The target was a dynein light chain from a Panagrolaimidae nematode: MAPKVDTKPMIETSDMPKPMRDHAMRFVEPLILQQMSDDELANQLREAFDKAYGRGWNCLVGRDFGAYVQHEPRTLAFFYVDRTAVMIFKAK

The starting design was an 86-residue minibinder: MYERMSLEEKEREVDRLAEEYGLIGAEGIKRALRSGRRPPLIEADEAVVLAPPGALSASLPPVKIEDVREVSIEEFLELVEEAARR

Folding the sequences together gives this model.
């Protein structure tokens, strides 16, 4: 028997309003758990945010990465689902 | 200035940049450094990303900075510091 690991989303850094951040996490969580490729996930989240909140969004998906980004205020979210890191922001 | 730094020195600089300038994902960068590989980096809107090879995907608009290239960790640290000072 293997122990079940509880993989709740974990926010590392965010200045994004909570409803918007929750939107991103709800969008990606099932896709990550279904093992969608990182390439497709990044594209789909970016497109969803462009549609919902206006154009100009950027999305990074991967493992073991970090970044320095210049973003509009209140547009950055960086969080984990399982071992997948997701960053989304709107560039200045 | 960052030339030929030890792994320990690089990790300290990552932590410094996170604390002083808001570098995001310091633990992920340090894990990548400990892997012993020099991952490809993505430069967009002066963002610089470190990741193990094949571990990062990006979806960016086609405007602004489109120069996606590999850089050394030393160059990455310099770029972050330069961007933060502007």
């Amino acid at each position: 028997m293997a122990p079940k690991v509880d993989t709740k989303p974990m926010i590392e850094t965010s200045d994004m309003p909570k409803p918007m951040r929750d939107h991103a996490m709800r969008f990606v969580e099932p896709l990550i758990l279904q093992q969608m490729s990182d390439d497709e996930l990044a594209n789909q989240l970016r497109e969803a945010f462009d549609k919902a909140y206006g154009r100009g969004w950027n999305c990074l998906v991967g493992r073991d990465f970090g970044a320095y980004v210049q973003h509009e205020p209140r547009t950055l979210a960086f969080f984990y689902v399982d071992r997948t890191a997701v960053m989304i922001f709107k560039a200045k | 200035m960052y030339e030929r730094m030890s792994l320990e020195e690089k990790e300290r600089e990552v932590d410094r940049l996170a604390e002083e300038y808001g570098l995001i994902g310091a633990e992920g960068i340090k894990r990548a450094l400990r892997s012993g590989r020099r991952p490809p980096l993505i430069e967009a809107d002066e963002a610089v990303v470190l990741a193990p090879p094949g571990a990062l995907s990006a979806s960016l608009p086609p405007v602004k900075i489109e120069d996606v290239r590999e850089v050394s960790i030393e160059e990455f640290l310099e770029l972050v510091e330069e961007a933060a000072r502007r």

The site ran along the target's strands from Asn58 to Val69, flanked by a helix bearing Asp39, Asn43 and Arg46. The binder's second strand paired with target Gly66 and Tyr68, and its third with target Cys59 and Val61, while binder Ile24 rested on target Leu76, Phe78 and Met87. All structures and effects on binding here are a model's predictions, presumably reasonable but never measured.

## Mutant 1: A58D and V80H

This pair sharply reduced predicted binding. Binder Ala58, on the third strand, had grazed target Leu60, and binder Val80, on the last helix, had leaned on target Tyr68. The mutant had no reliable placement, perhaps because polar groups suited these hydrophobic neighbours poorly.

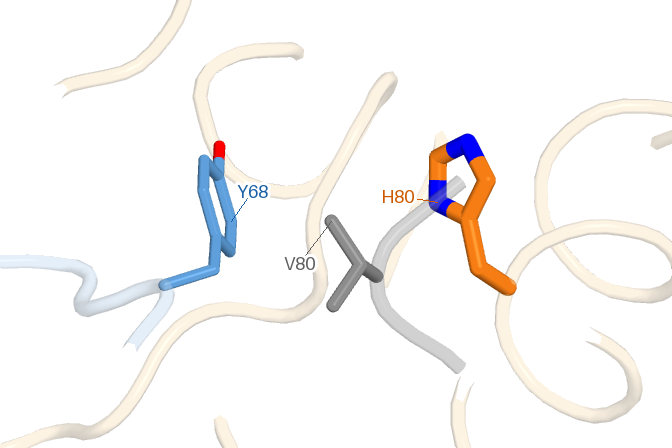
V80H near target Tyr68, with the mutant overlaid on the earlier pose (old side chain gray, new orange, target blue). In every panel, a dashed line is a polar contact in that particular model; some don't hold up in repeat predictions, and the text doesn't count them.

## Mutant 2: P40Q and P53A

Predicted binding improved, making this the current lead. Neither binder position, 40 in the first strand or 53 in a loop, touched the target steadily before or after. Removing prolines may have relaxed the backbone, but the contacts did not explain the gain.

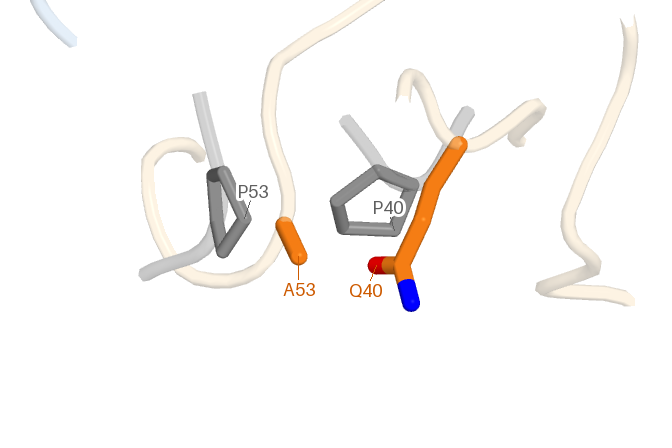
P40Q and P53A, with no target residue close enough to draw.

## Mutant 3: G25Y and A84I

The mutant scored far below the current lead and could not be positioned with confidence. Binder loop residue Gly25 had skimmed target Phe65, Gly66 and Phe78, and Ala84, in the last helix, had lain against target Tyr68. Either larger side chain could have crowded the interface.

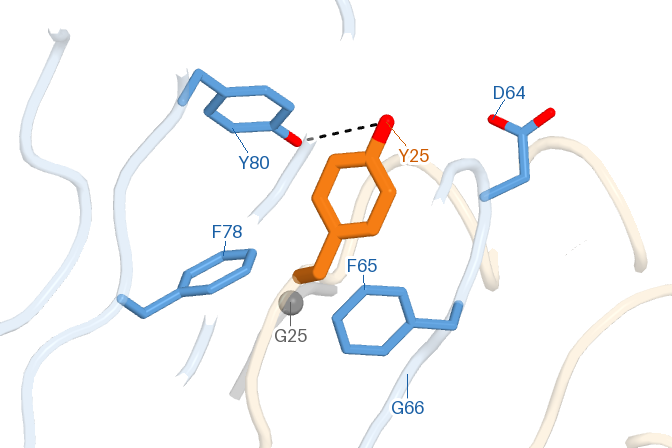
G25Y among target Asp64, Phe65, Gly66, Phe78 and Tyr80.

## Mutant 4: G28S and V48F

These mutations were predicted to weaken binding. In the binder's second helix, Ser28 hydrogen-bonded to target Asp64 and the Phe65 backbone, which glycine had only brushed. Phe48 kept the second strand paired with target Tyr68. However, binder Leu23 lost its packing on target Ala67, and binder Arg31 loosened from target Arg63 and Asp64, suggesting that added bulk displaced existing contacts.

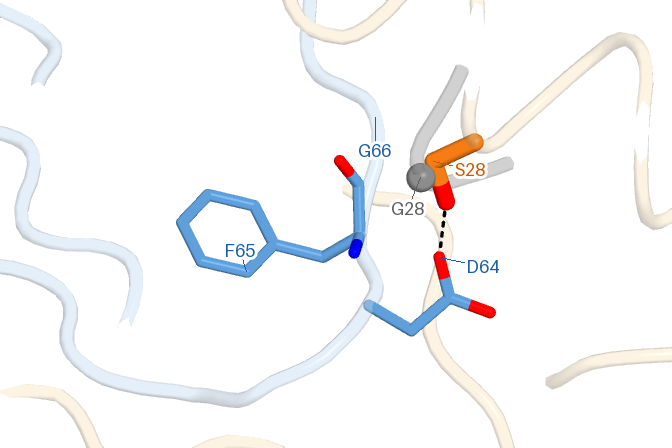
G28S beside target Asp64, Phe65 and Gly66.

## Mutant 5: G25D and V48L

Predicted binding was reduced. Binder Asp25 reached further than glycine, packing on target Phe78 and hydrogen-bonding to target Tyr80, while Leu48 preserved the strand pairing. Shedding water from a carboxylate beside aromatic rings may have cost more than the bond repaid.

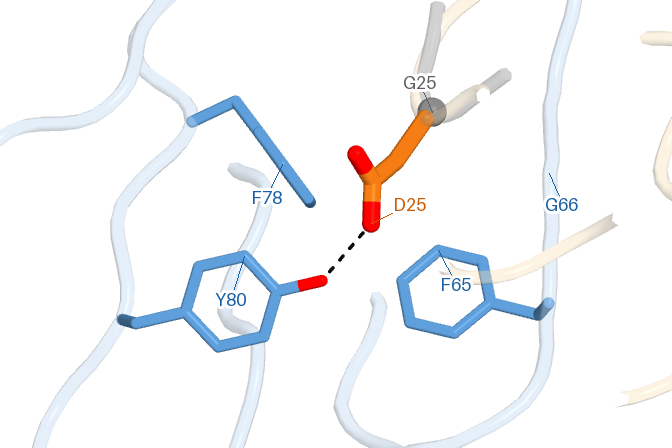
G25D near target Phe65, Gly66, Phe78 and Tyr80.

## Mutant 6: R37G and V48D

This combination scored below the current lead. Binder loop position 37 had no stable target contact with either residue, but Asp48 lost valine's backbone bond to target Tyr68. Aspartate is a poor strand former and may have frayed the pairing.

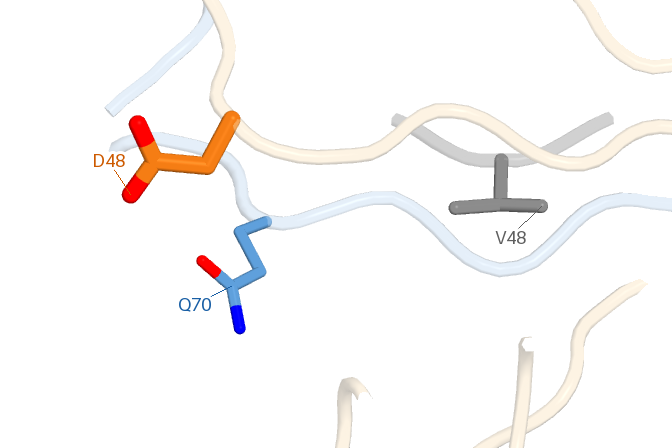
V48D near target Gln70, with the old binder overlaid on the new pose.

## Mutant 7: L23A and E46Q

Predicted binding fell steeply with these two loop mutations. Binder Gln46 retained glutamate's backbone bond to target Gln70 and its packing on target Ala91. Binder Ala23, however, hardly reached target Ala67 and Tyr68, which leucine had covered, so lost hydrophobic packing seemed the likelier cause.

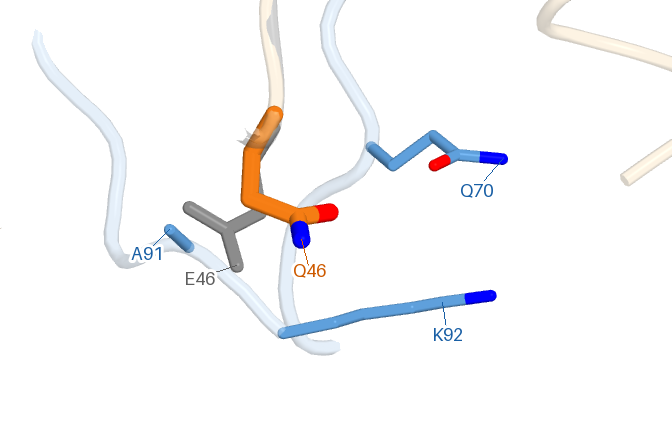
E46Q beside target Gln70, Ala91 and Lys92.

## Mutant 8: V48L and L60M

The pair was predicted to strengthen binding and became the current lead. Binder Leu48 again held the backbone bond to target Tyr68. Binder Met60, just past the third strand, kept leucine's packing on target Asn58 and Leu60 and added a backbone hydrogen bond to target Arg46. Its flexible side chain may have let the loop settle closer, though neither mutation was tested alone.

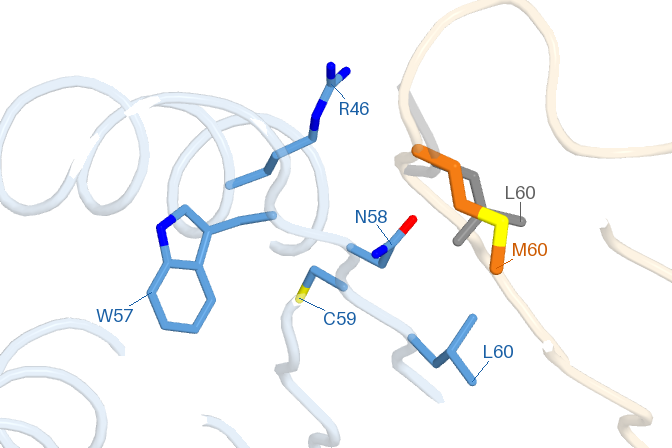
L60M near target Arg46, Asn58 and Leu60.

## Mutant 9: S35E and A58V

Here predicted binding was reduced. Binder Val58 packed against target Leu60, which alanine had scarcely reached, and binder Arg37 gained a salt bridge to target Asp64. But Glu35, replacing a serine clear of the target in the second helix, put negative charge near that same aspartate, and binder Arg31 lost hydrogen bonds to target Arg63 and Tyr80. Repulsion plausibly outweighed the gains.

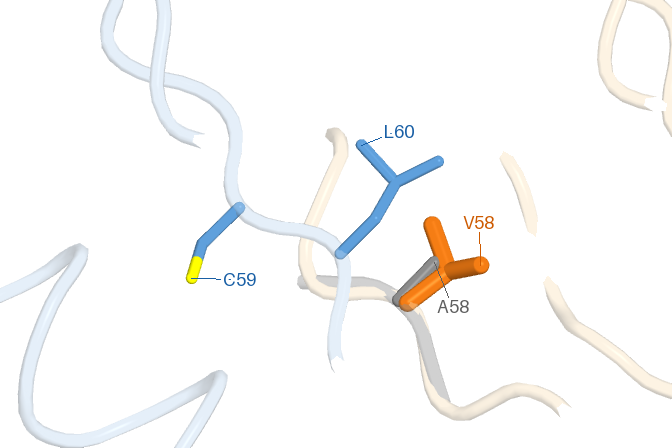
A58V beside target Cys59 and Leu60.

## Mutant 10: G28Q and A32E

This mutant scored far below the current lead. In the binder's second helix, Gln28 packed on target Asp64 and hydrogen-bonded to target Tyr80, while Glu32 lost alanine's marginal contact with that aspartate. Binder Arg31 gave up its bonds to target Arg63 and Tyr80, and binder Leu23 left target Ala67. As with serine, a side chain at 28 may have displaced better contacts.

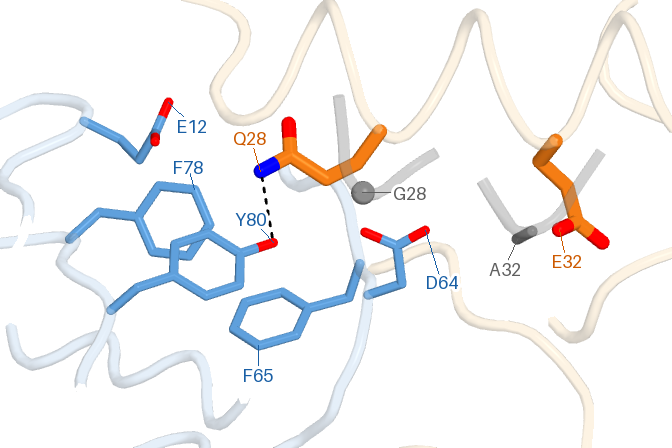
G28Q and A32E near target Asp64, Phe65 and Tyr80.

## Mutant 11: A58V and P62G

Predicted binding improved greatly, and this became the current lead. Binder Val58, a good strand former, again packed on target Leu60, and the Arg37 salt bridge to target Asp64 reappeared. In the following loop, binder Pro62 had only grazed target Arg46; now the backbones of Gly62 and Val63 hydrogen-bonded to target Asn58, and binder Pro61 packed on target Arg46. Glycine's freedom probably allowed this closer fit. Since A58V had also appeared in a losing mutant, its partner evidently mattered.

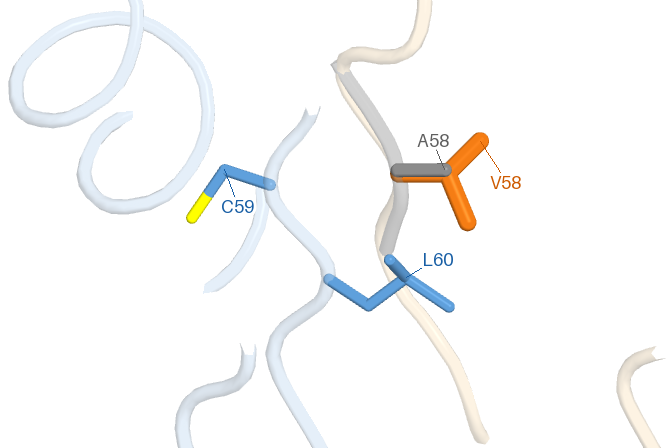
A58V against target Cys59 and Leu60.

## Mutant 12: M60I and V63T

These loop mutations were predicted to weaken binding severely. Binder Ile60 kept methionine's contact with target Asn58 but lost target Leu60, and the backbones at binder 62 and 63 both released target Asn58. Branching next to the backbone at 60, or polarity at 63, may have reshaped the loop.

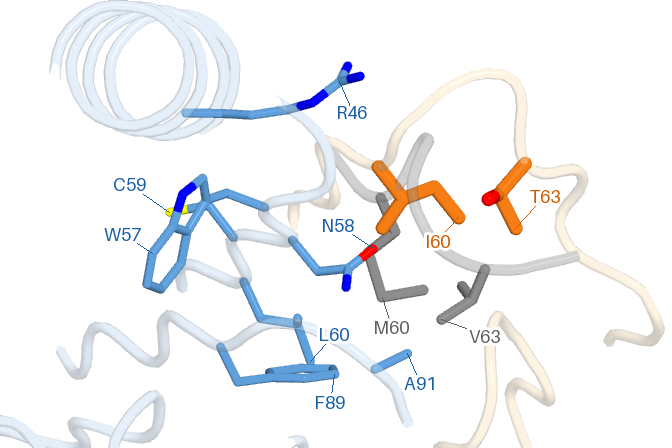
M60I and V63T near target Arg46, Asn58, Leu60 and Phe89.

## Mutant 13: S57W and A84S

A large reduction in predicted binding followed. On the binder's third strand, Trp57 stayed paired with target Val61 but lost serine's hydrogen bonds to target Asp39, and the loop beyond let go of target Asn58. Binder Ser84 still touched target Tyr68, so replacing the small hydroxyl at 57 was the more likely problem.

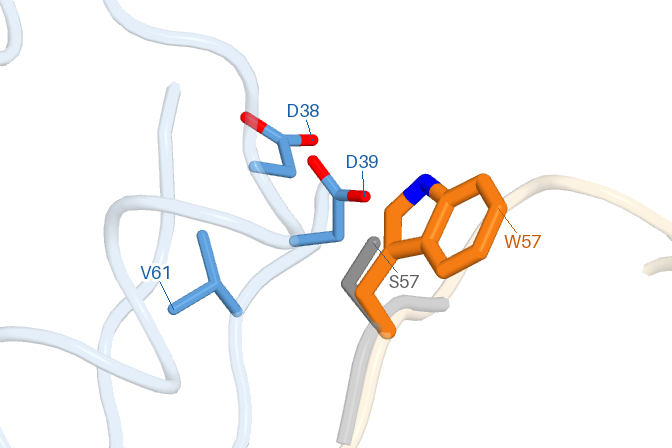
S57W beside target Asp38, Asp39 and Val61.

## Mutant 14: E46G and S59P

The mutant scored far below the current lead. Binder Gly46 kept its backbone bond to target Gln70 but shed the packing on target Gln70 and Ala91. Binder Ser59, on the third strand, had hydrogen-bonded to target Asn43, Arg46 and the Cys59 backbone; Pro59 made no lasting contact. Proline has neither a hydroxyl nor an amide hydrogen, which probably explained that loss.

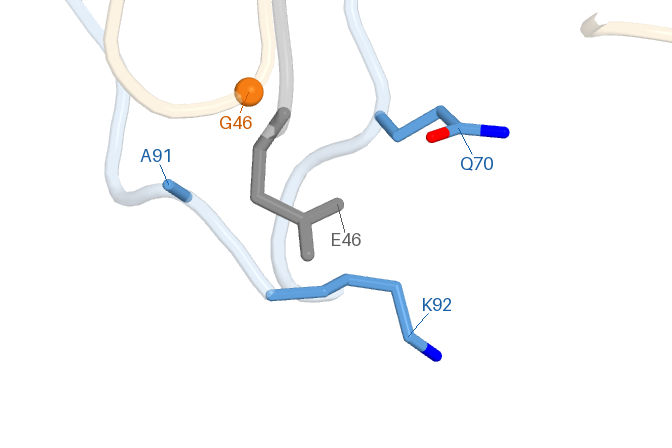
E46G near target Gln70, Ala91 and Lys92.

## Mutant 15: E46L and A47S

Predicted binding was much reduced. Binder Leu46 still packed on target Gln70 but lost the backbone bond to it and the contact with target Ala91. At the start of the second strand, Ser47 packed on target Val69 and bonded to the target's Gln70 backbone, where alanine had made only glancing contacts. This exchange may have shifted the strand's entry unfavorably.

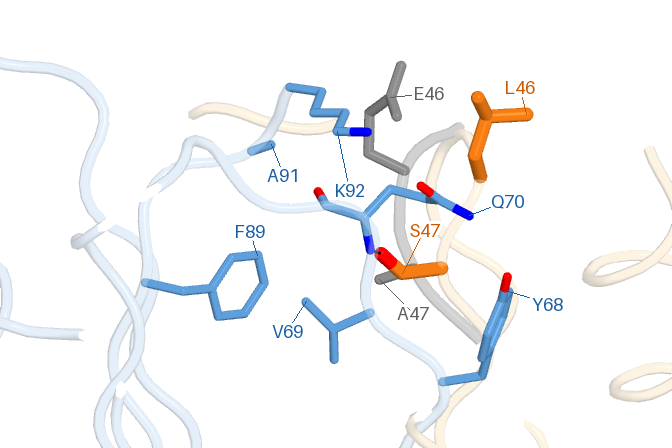
E46L and A47S near target Val69, Gln70 and Ala91.

## Mutant 16: E46G and R69P

Together these were predicted to weaken binding greatly. Binder Gly46 again lost the packing on target Gln70 and Ala91, and binder 62 and 63 lost their bonds to target Asn58. Position 69, in the binder's fourth strand, had no steady target contact either way, but proline there may have disturbed the fold.

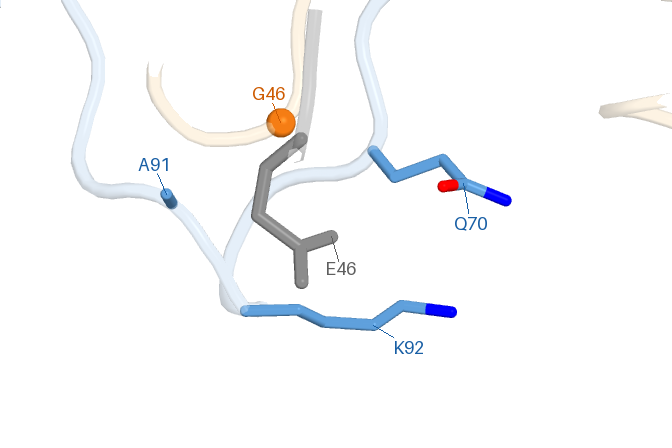
E46G beside target Gln70, Ala91 and Lys92.

## Mutant 17: V49R and A51M

Predicted binding dropped heavily. On the binder's second strand, Val49 had packed on target Leu60 and Ala67, and Ala51 on target Phe65. Both replacements made only faint contact, suggesting that long side chains, one of them charged, did not fit this close hydrophobic surface.

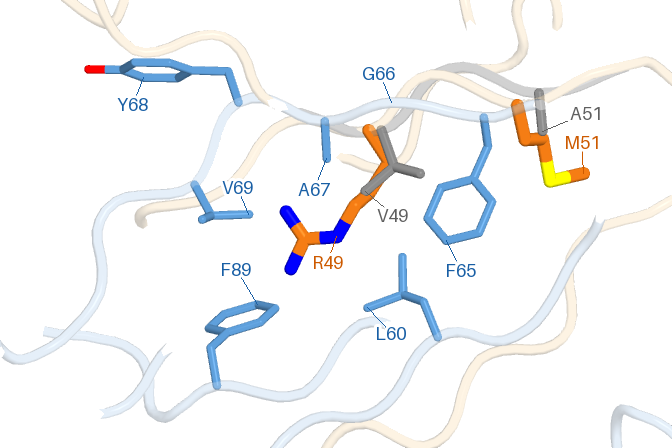
V49R and A51M near target Leu60, Phe65 and Ala67.

## What the predictions favor

Mutant 11 was the best overall, carrying P40Q, V48L, P53A, A58V, L60M and P62G. It scored far above the start, with a confidently predicted interface: MYERMSLEEKEREVDRLAEEYGLIGAEGIKRALRSGRRPQLIEADEALVLAPAGALSVSMPGVKIEDVREVSIEEFLELVEEAARR

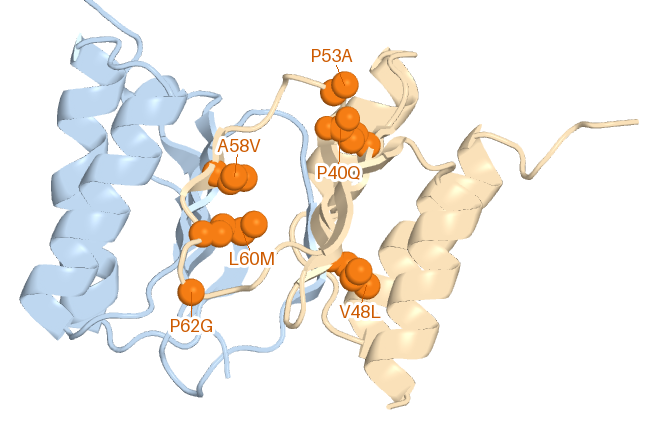
The final complex, with the target pale blue, the binder pale orange and mutated side chains as orange spheres.

Because mutations came in pairs, individual preferences remain inferences. The predictions favor a binder that pairs its backbone with target Cys59, Val61, Gly66, Tyr68 and Gln70, and covers the adjoining surface with well-fitted hydrophobic side chains: Leu23, Ile24, Val49, Ala51 and Val58, with Val80 and Ala84 against target Tyr68.

Among the binder's polar residues, they favor small hydroxyls at 57 and 59 for the target's helix, arginines at 31 and 37 for target Asp64, and Glu46 lying along target Gln70 and Ala91. Methionine at 60 and glycine at 62 appear to suit the loop that meets target Asn58.

They argue against side chains at binder Gly25 and Gly28, bulk at 49, 51 and 57, aspartate or proline in the pairing strands, and negative charge near target Asp64. A new hydrogen bond was no assurance of better predicted binding, especially when established contacts were lost.